The target is ApaG, a protein from bacteria of the phylum Pseudomonadota. Its binding site lies mostly on beta strands, bordered by loops and a little helix.

Target sequence: MSRPSVSITIEPAFMEEHSAPEKQHYLFSYTITIENLGDEAFQLLERNWIITDGNGESNEVHGPGVVGEQPVIEPNESYQYTSSAAFATPIGFMEGHYLMQTASGAQFDAPIPAFRLALPCSVN

Starting nanobody: EVQLVESGGGLVQPGRSLTLSCAASGFTFSIASMGWYRQAPGKQRELVAAINVLNTIYADSVKGRFTISRDNAKNSIYLQMNSLRPEDTALYYCAAGMADFLPSYWGQGTQVTVSS

This is the structural model for those sequences.
């Protein structure tokens, strides 16, 4: 029984035009690419996020699908989507997993690596 | 304090239309994700439609019949419901959140009943 192989990459960005730092409103986008590196199609059923703000306060949230879709991703294909999150701090972190279901009906978690959401600056 | 106030529910005949409204206050409306959810008796609350800065999403069961819209000047969202069916009968909730279309705040709900 082969193990599903999934690549998840994230490109975050600060949405300056929609943010209001003077009001402690920081909006970020993130584009996620999910690539099926295995030999069996799988469907994204649910997302689970752990969201941590700049004060270190964390929230765990979940819901069905992503951006209103439960895509089926065929072998050697990718699914890409962009979503957003607003924070009261100029830095935050997101991590979690997707619940996936293979064509044979087996379910597995695909981990989402932690990524940082922060204002752009001249130093890291 | 965050407030979400729904209006526009009622009793309508199948095939007719109805518009729901939700007035919001107590948060920065323009960066929030906002949405409509519904819960029929004995069923789980389910997403109907949602809107944020980047995307508009719909449940499959309402695509092509319902339209969500947002008016930032009035801090309001709307749900235009066309071609209503008896299975659309539910308590409709306005919801708001800051991350990934995940609600943090809920209104009291407005009842929509579709019956002949």
């Amino acid at each position: 029984m082969s193990r599903p192989s999934v690549s998840i990459t994230i490109e975050p960005a600060f949405m300056e035009e929609h943010s209001a730092p003077e009001k402690q409103h920081y909006l970020f986008s993130y584009t996620i690419t999910i690539e099926n590196l295995g030999d069996e199609a799988f469907q994204l059923l649910e997302r689970n996020w752990i969201i941590t703000d700049g004060n270190g306060e964390s929230n765990e949230v979940h819901g069905p699908g992503v951006v209103g879709e439960q895509p089926v991703i065929e072998p050697n294909e990718s699914y890409q989507y962009t979503s957003s999150a607003a924070f009261a701090t100029p830095i935050g972190f997101m991590e979690g997993h997707y619940l996936m279901q293979t064509a044979s009906g087996a379910q597995f978690d695909a981990p989402i690596p932690a990524f940082r959401l922060a204002l752009p600056c001249s130093v890291n | 304090e965050v407030q979400l106030v729904e209006s526009g529910g009622g009793l309508v005949q199948p095939g007719r239309s109805l518009t729901l409204s939700c007035a919001a206050s107590g948060f920065t409306f323009s960066i929030a994700s906002m949405g409509w959810y519904r819960q029929a008796p004995g069923k789980q609350r389910e997403l109907v439609a949602a809107i944020n800065v980047l995307n508009t999403i719909y449940a499959d069961s309402v695509k092509g019949r319902f339209t969500i819209s947002r008016d930032n000047a009035k801090n309001s969202i709307y749900l235009q419901m066309n071609s209503l069916r008896p299975e659309d009968t539910a308590l409709y909730y306005c919801a708001a959140g800051m991350a990934d279309f995940l609600p943090s705040y809920w209104g009291q709900g407005t009842q929509v009943t579709v019956s002949s």

Numbering runs sequentially along each chain, not by an antibody scheme, and residues belong to the binder unless assigned to the target. All structures and outcomes here were predicted by a model and have not been tested experimentally.

The first variant combined D100M+F101W in CDR3. D100 had formed a salt bridge with target R47 and hydrogen bonds with target Y30, W49, S83 and the S84 backbone, while F101 only grazed the surface. With both changes present, the predicted hold loosened greatly. No reliable pose emerged, plausibly because methionine cannot replace aspartate's polar bonds, though the tryptophan may have contributed.

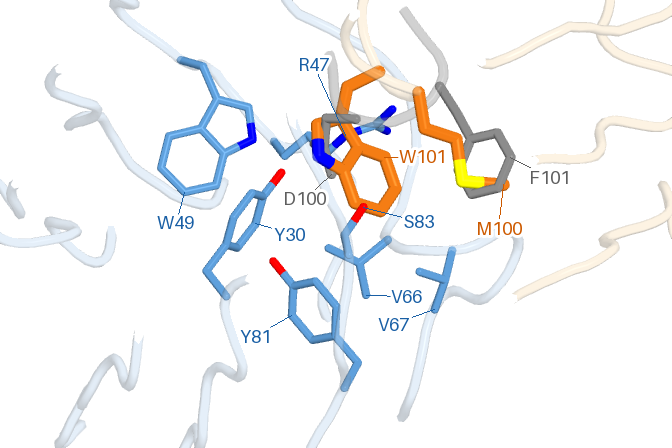
D100M+F101W laid onto the earlier pose near target Y30, R47 and W49, with old side chains gray, new ones orange and target residues blue. In every panel, a dashed line is a polar contact in that particular model; the text counts only contacts that most of the models share.

V53H+A99V changed a CDR2 valine resting on target H18 and L27, and a CDR3 alanine on target A85. Given this pair, the binder was predicted to bind better, and it became the best design so far. H53 kept the same partners, while V99 also reached target I51. Fuller hydrophobic packing may have helped, but neither change was tested alone.

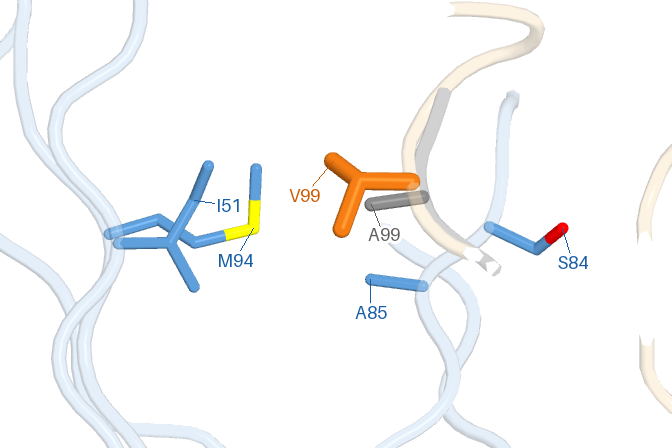
A99V beside target I51 and A85.

M98Y+D100T replaced the methionine lying against target A86 and the aspartate paired with target R47. This variant was modelled as a far weaker binder and was dropped. Its placement was uncertain; threonine probably lacks the charge and reach for aspartate's bonds, although the tyrosine's share is unknown.

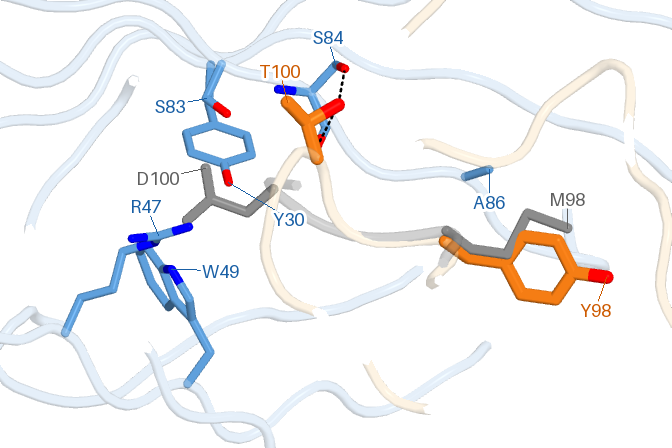
M98Y+D100T with target Y30, R47, W49 and A86.

L102V shortened a CDR3 side chain touching target R47, V61 and H62. Computed binding was about as strong as in the best design so far, so leucine stayed. V102 touched only target V61, suggesting that leucine's other contacts added little or were offset by small shifts elsewhere.

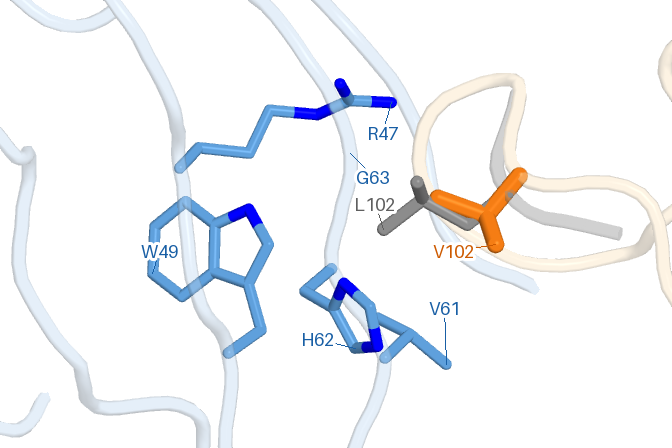
L102V beside target R47, V61 and H62.

In CDR2, N52P+I57L altered an asparagine hydrogen-bonded to target S84 and an isoleucine against target V67. The pair was expected to weaken binding severely and was set aside. Neither new residue kept a stable contact. Proline cannot supply asparagine's hydrogen bond and may also have reshaped the loop.

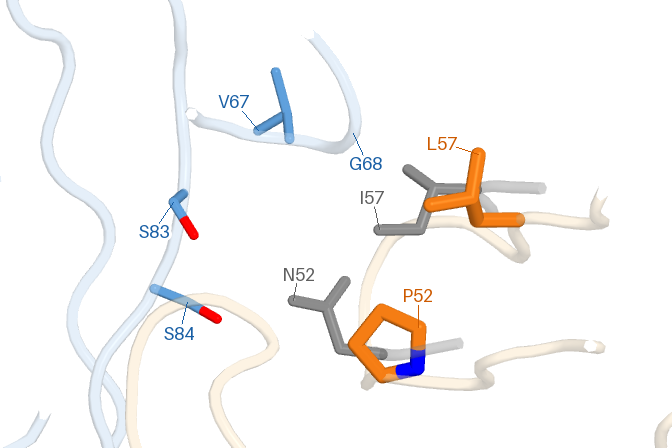
N52P+I57L near target V67 and S84.

I31L+M98N changed a CDR1 residue touching target H25 and A86, along with the methionine on that same alanine. With these in place, the modelled grip loosened, and neither was kept. N98 preserved methionine's contacts, but L31 lost target A86, perhaps because leucine branches differently.

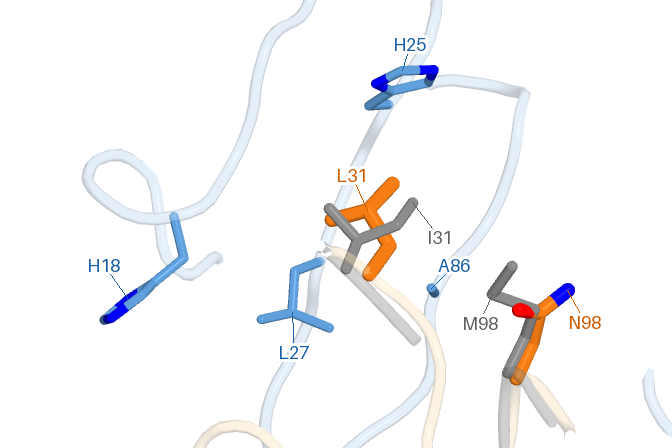
I31L+M98N near target H25 and A86.

I31Q alone put a polar side chain where isoleucine had met target H25 and A86. The binder was predicted to bind worse, so isoleucine remained. Q31 touched target H25 and L27 and hydrogen-bonded to the target's H18 backbone. A new hydrogen bond must repay the cost of shedding water, and this one apparently did not make up for isoleucine's fit.

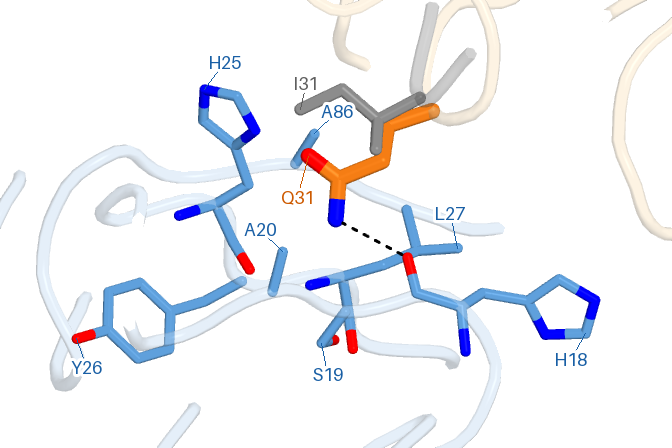
I31Q among target H18, H25 and L27.

N52H exchanged the asparagine bonded to target S84 for a ring. The result was a weaker binder in the model and was not retained. H52 still made the bond, but I31 lost target A86 and L54 lost target S83, suggesting that the extra bulk displaced its neighbours.

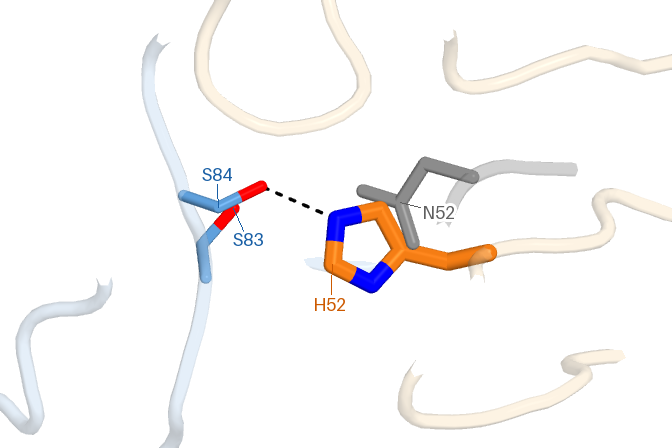
N52H beside target S83 and S84.

F101L replaced a ring that only brushed target R47, V67 and S83. Predicted binding was stronger, and the change joined V53H+A99V in the best design so far. L101 itself made little contact, while I57 gained target G68. The contacts do not clearly explain the gain, though a smaller side chain may have let the loop settle.

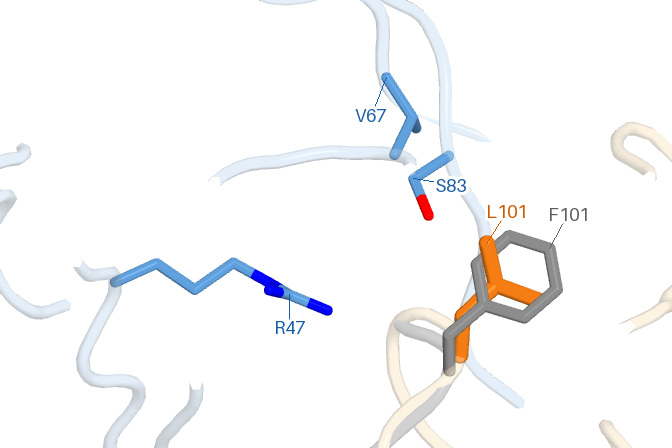
F101L near target R47, V67 and S83.

I57R+D100V removed the isoleucine on target V67 and G68 and the aspartate bonded to target Y30, R47 and W49. This was expected to weaken binding drastically and was discarded. The model found no dependable pose. Valine cannot form a salt bridge, and arginine may have suited the nonpolar loop patch poorly.

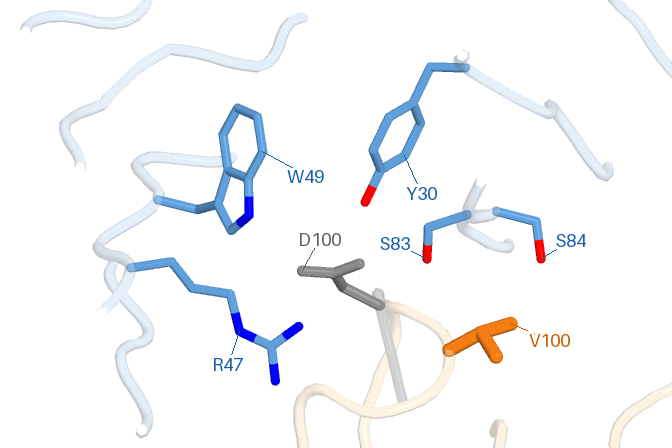
D100V with target Y30, R47 and W49.

D100S+L101D moved the negative charge from its polar network to a position that skimmed target R47 and V67. The computed hold became much looser, and the pair was rejected. D101 formed a salt bridge with target R47, but S100 kept only the backbone bond to target S84. A nearby charge seemingly could not substitute for the original arrangement.

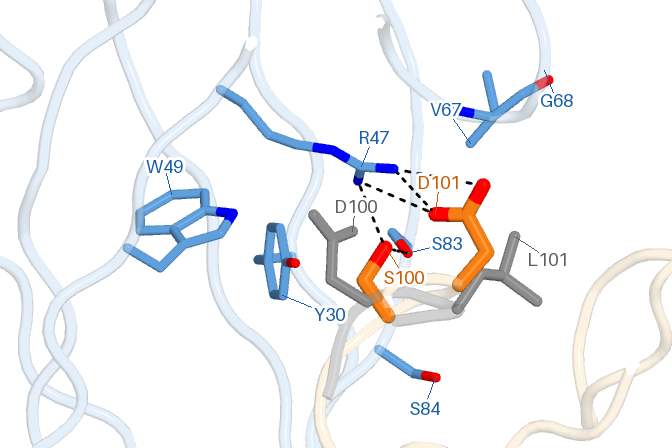
D100S+L101D near target R47, V67 and S84.

I57N+M98R made polar the residues lying on target V67 and G68 and on target A86, respectively. Given both, the binder was predicted to bind far worse, and neither carried forward. N57 hydrogen-bonded to the target's V67 backbone, while R98 kept its backbone bond but no longer packed against target A86. Lost nonpolar contact at either position could be responsible.

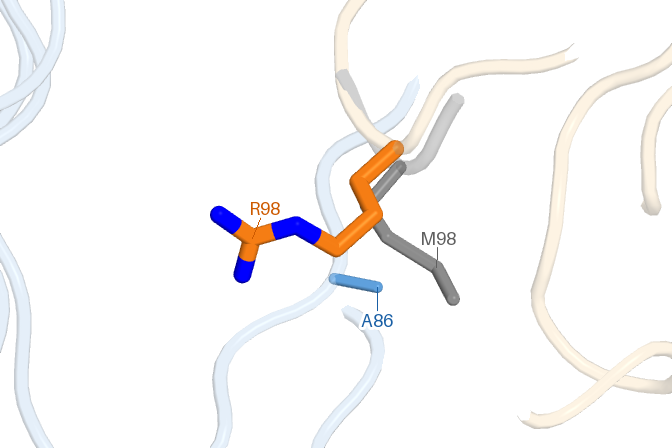
M98R beside target A86.

N55H+L102Q changed a CDR2 asparagine that scarcely reached target V67, T82 and S83, and the leucine on target R47, V61 and H62. This variant was a stronger predicted binder and became the best design so far. H55 settled against target V67 and hydrogen-bonded to the target's T82 backbone. Q102 stayed on target V61 while bonding to target R47 and the H62 backbone. Together these gains apparently outweighed losses elsewhere, including the bond from N52 to target S84.

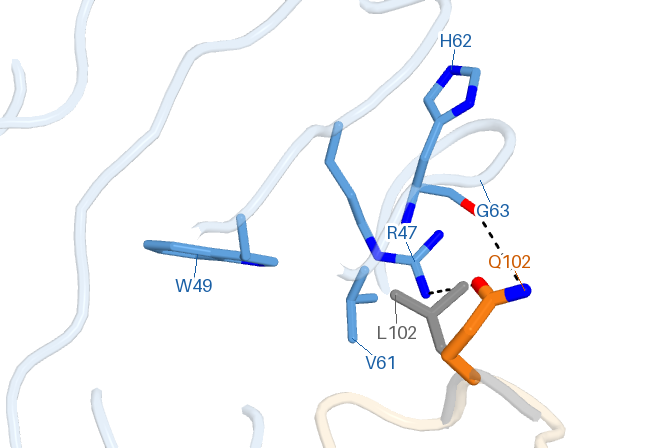
L102Q with target R47, V61 and H62.

I31N+L101M replaced residues now resting on target H25 and V67, respectively. Modelled binding was far weaker, so both were dropped. N31 shifted to target H18, M101 merely grazed target R47, and L54 lost target M15. Hydrophobic packing seems to have suffered, though the two changes cannot be separated.

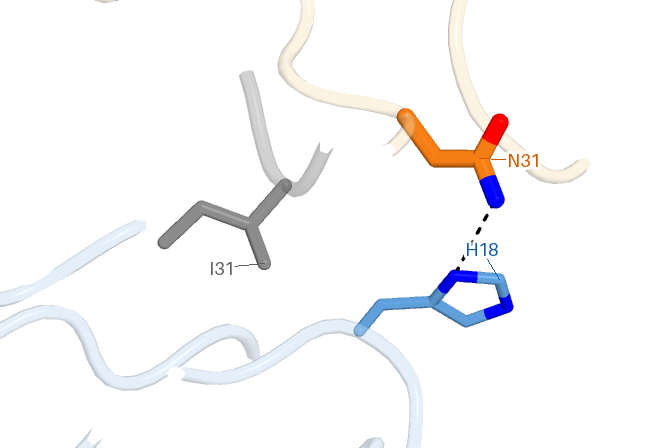
I31N near target H18, with the old binder laid onto the new pose.

H53L+I57H changed the histidine spanning target M15, H18 and L27 and the isoleucine on target V67. The pair was expected to weaken binding sharply and was not adopted. L53 touched only target H18, and H57 moved to target G68 and E69. Either loss of fit could have unsettled CDR2.

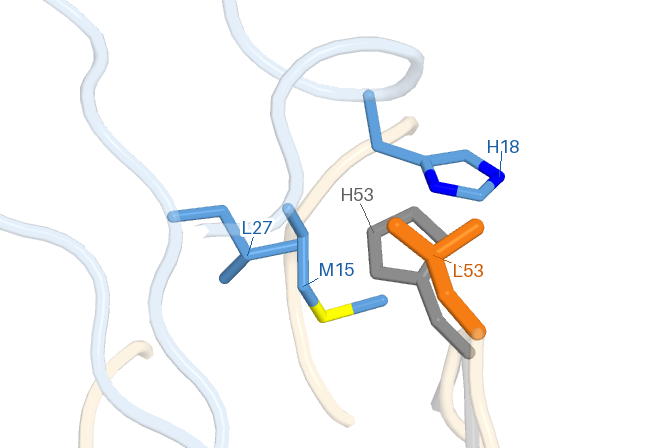
H53L beside target M15, H18 and L27.

M98L+Q102L altered a residue backbone-bonded to target A86 and the glutamine bonded to target R47 and H62. With both leucines present, the predicted hold slackened, and the design stayed as it was. L98 kept the backbone bond, whereas L102 offered packing without hydrogen bonds. This supports a role for glutamine without isolating it.

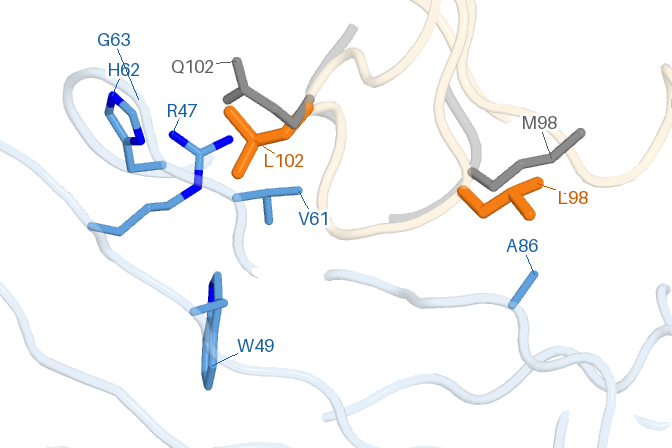
M98L+Q102L near target R47, H62 and A86.

L54T shortened the CDR2 leucine nestled against target M15, T82 and S83. With this change alone, the binder was predicted to bind far worse, so leucine stayed. T54 made no lasting contact, and H55 lost target V67 and T82, despite new contacts in CDR1. Leucine probably both fills this patch and positions its neighbour.

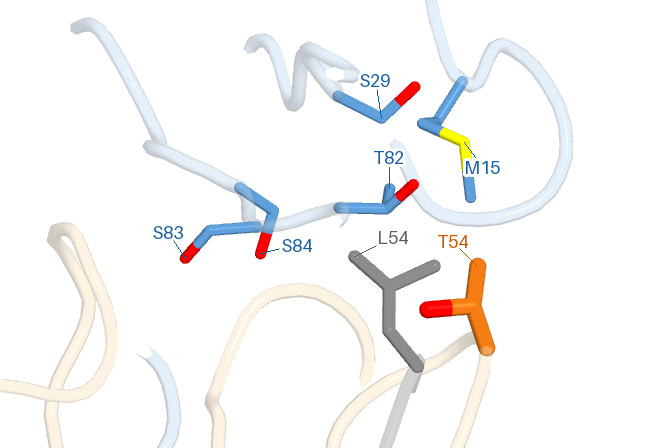
L54T among target M15, T82 and S83.

H53N+V99E replaced the histidine on target M15, H18 and L27 and the valine on target I51, V61 and A85. The variant was a much weaker binder in the model and was discarded. It docked differently, with N53 on target H25 and E99 bonding to target Y30, R47 and W49, previously partners of D100. The added charge may have drawn the loop away from the hydrophobic patch.

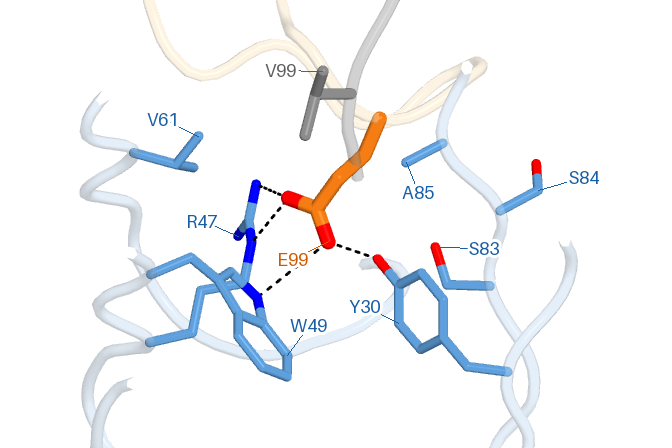
V99E with target Y30, R47 and W49.

L101D placed a charge where leucine had leaned on target V67. Computed binding was far weaker than in the best design so far, and leucine was kept. D101 hydrogen-bonded to target S83, but H55 lost target V67 and V99 lost target A85. An acid seems ill suited here, so the earlier D100S+L101D result cannot be blamed on serine alone.

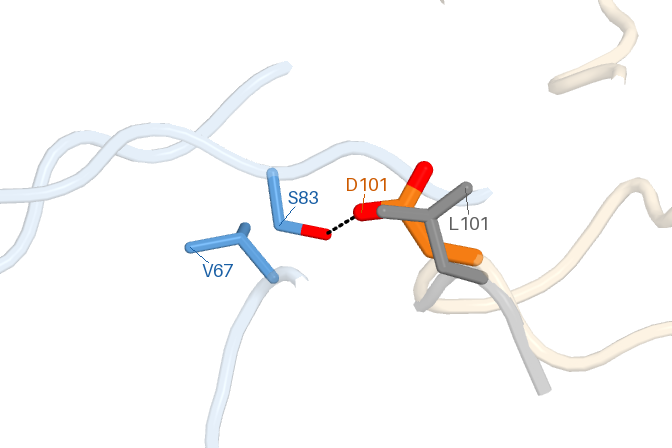
L101D beside target V67 and S83.

The best design overall carried V53H+N55H+A99V+F101L+L102Q. It was predicted to bind far better than the start, with a confidently modelled interface.

Final sequence: EVQLVESGGGLVQPGRSLTLSCAASGFTFSIASMGWYRQAPGKQRELVAAINHLHTIYADSVKGRFTISRDNAKNSIYLQMNSLRPEDTALYYCAAGMVDLQPSYWGQGTQVTVSS

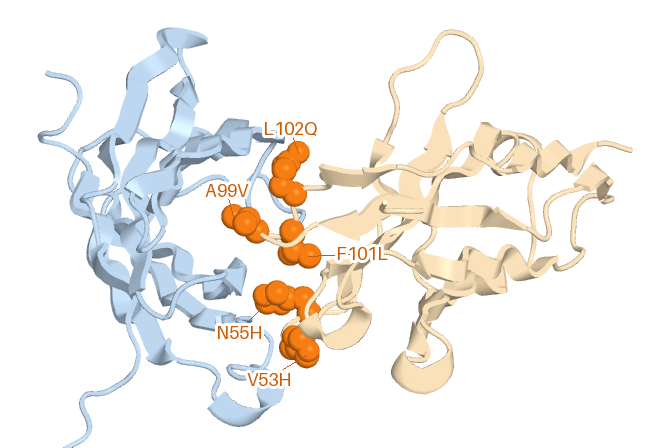
The final complex, with the target pale blue, the binder pale orange and side chains that differ from the start as orange spheres.

The predictions favor a CDR3 built around aspartate at 100, engaging target Y30, R47, W49 and S83. Every variant without it fared far worse, although each carried a second change. Its neighbours appear to need modest hydrophobic side chains: valine at 99 for target I51, V61 and A85, and leucine at 101 for target V67. Position 98 supplies a backbone bond to target A86, and glutamine at 102 offers hydrogen bonds to target R47 and H62.

In the other loops, the predictions favor isoleucine at 31 and especially leucine at 54, with asparagine preferred to histidine at 52. Histidines at 53 and 55 and isoleucine at 57 are supported only by paired changes. The models argue against placing extra acids beside D100, shortening L54, or trading a snug hydrophobic contact for a new hydrogen bond.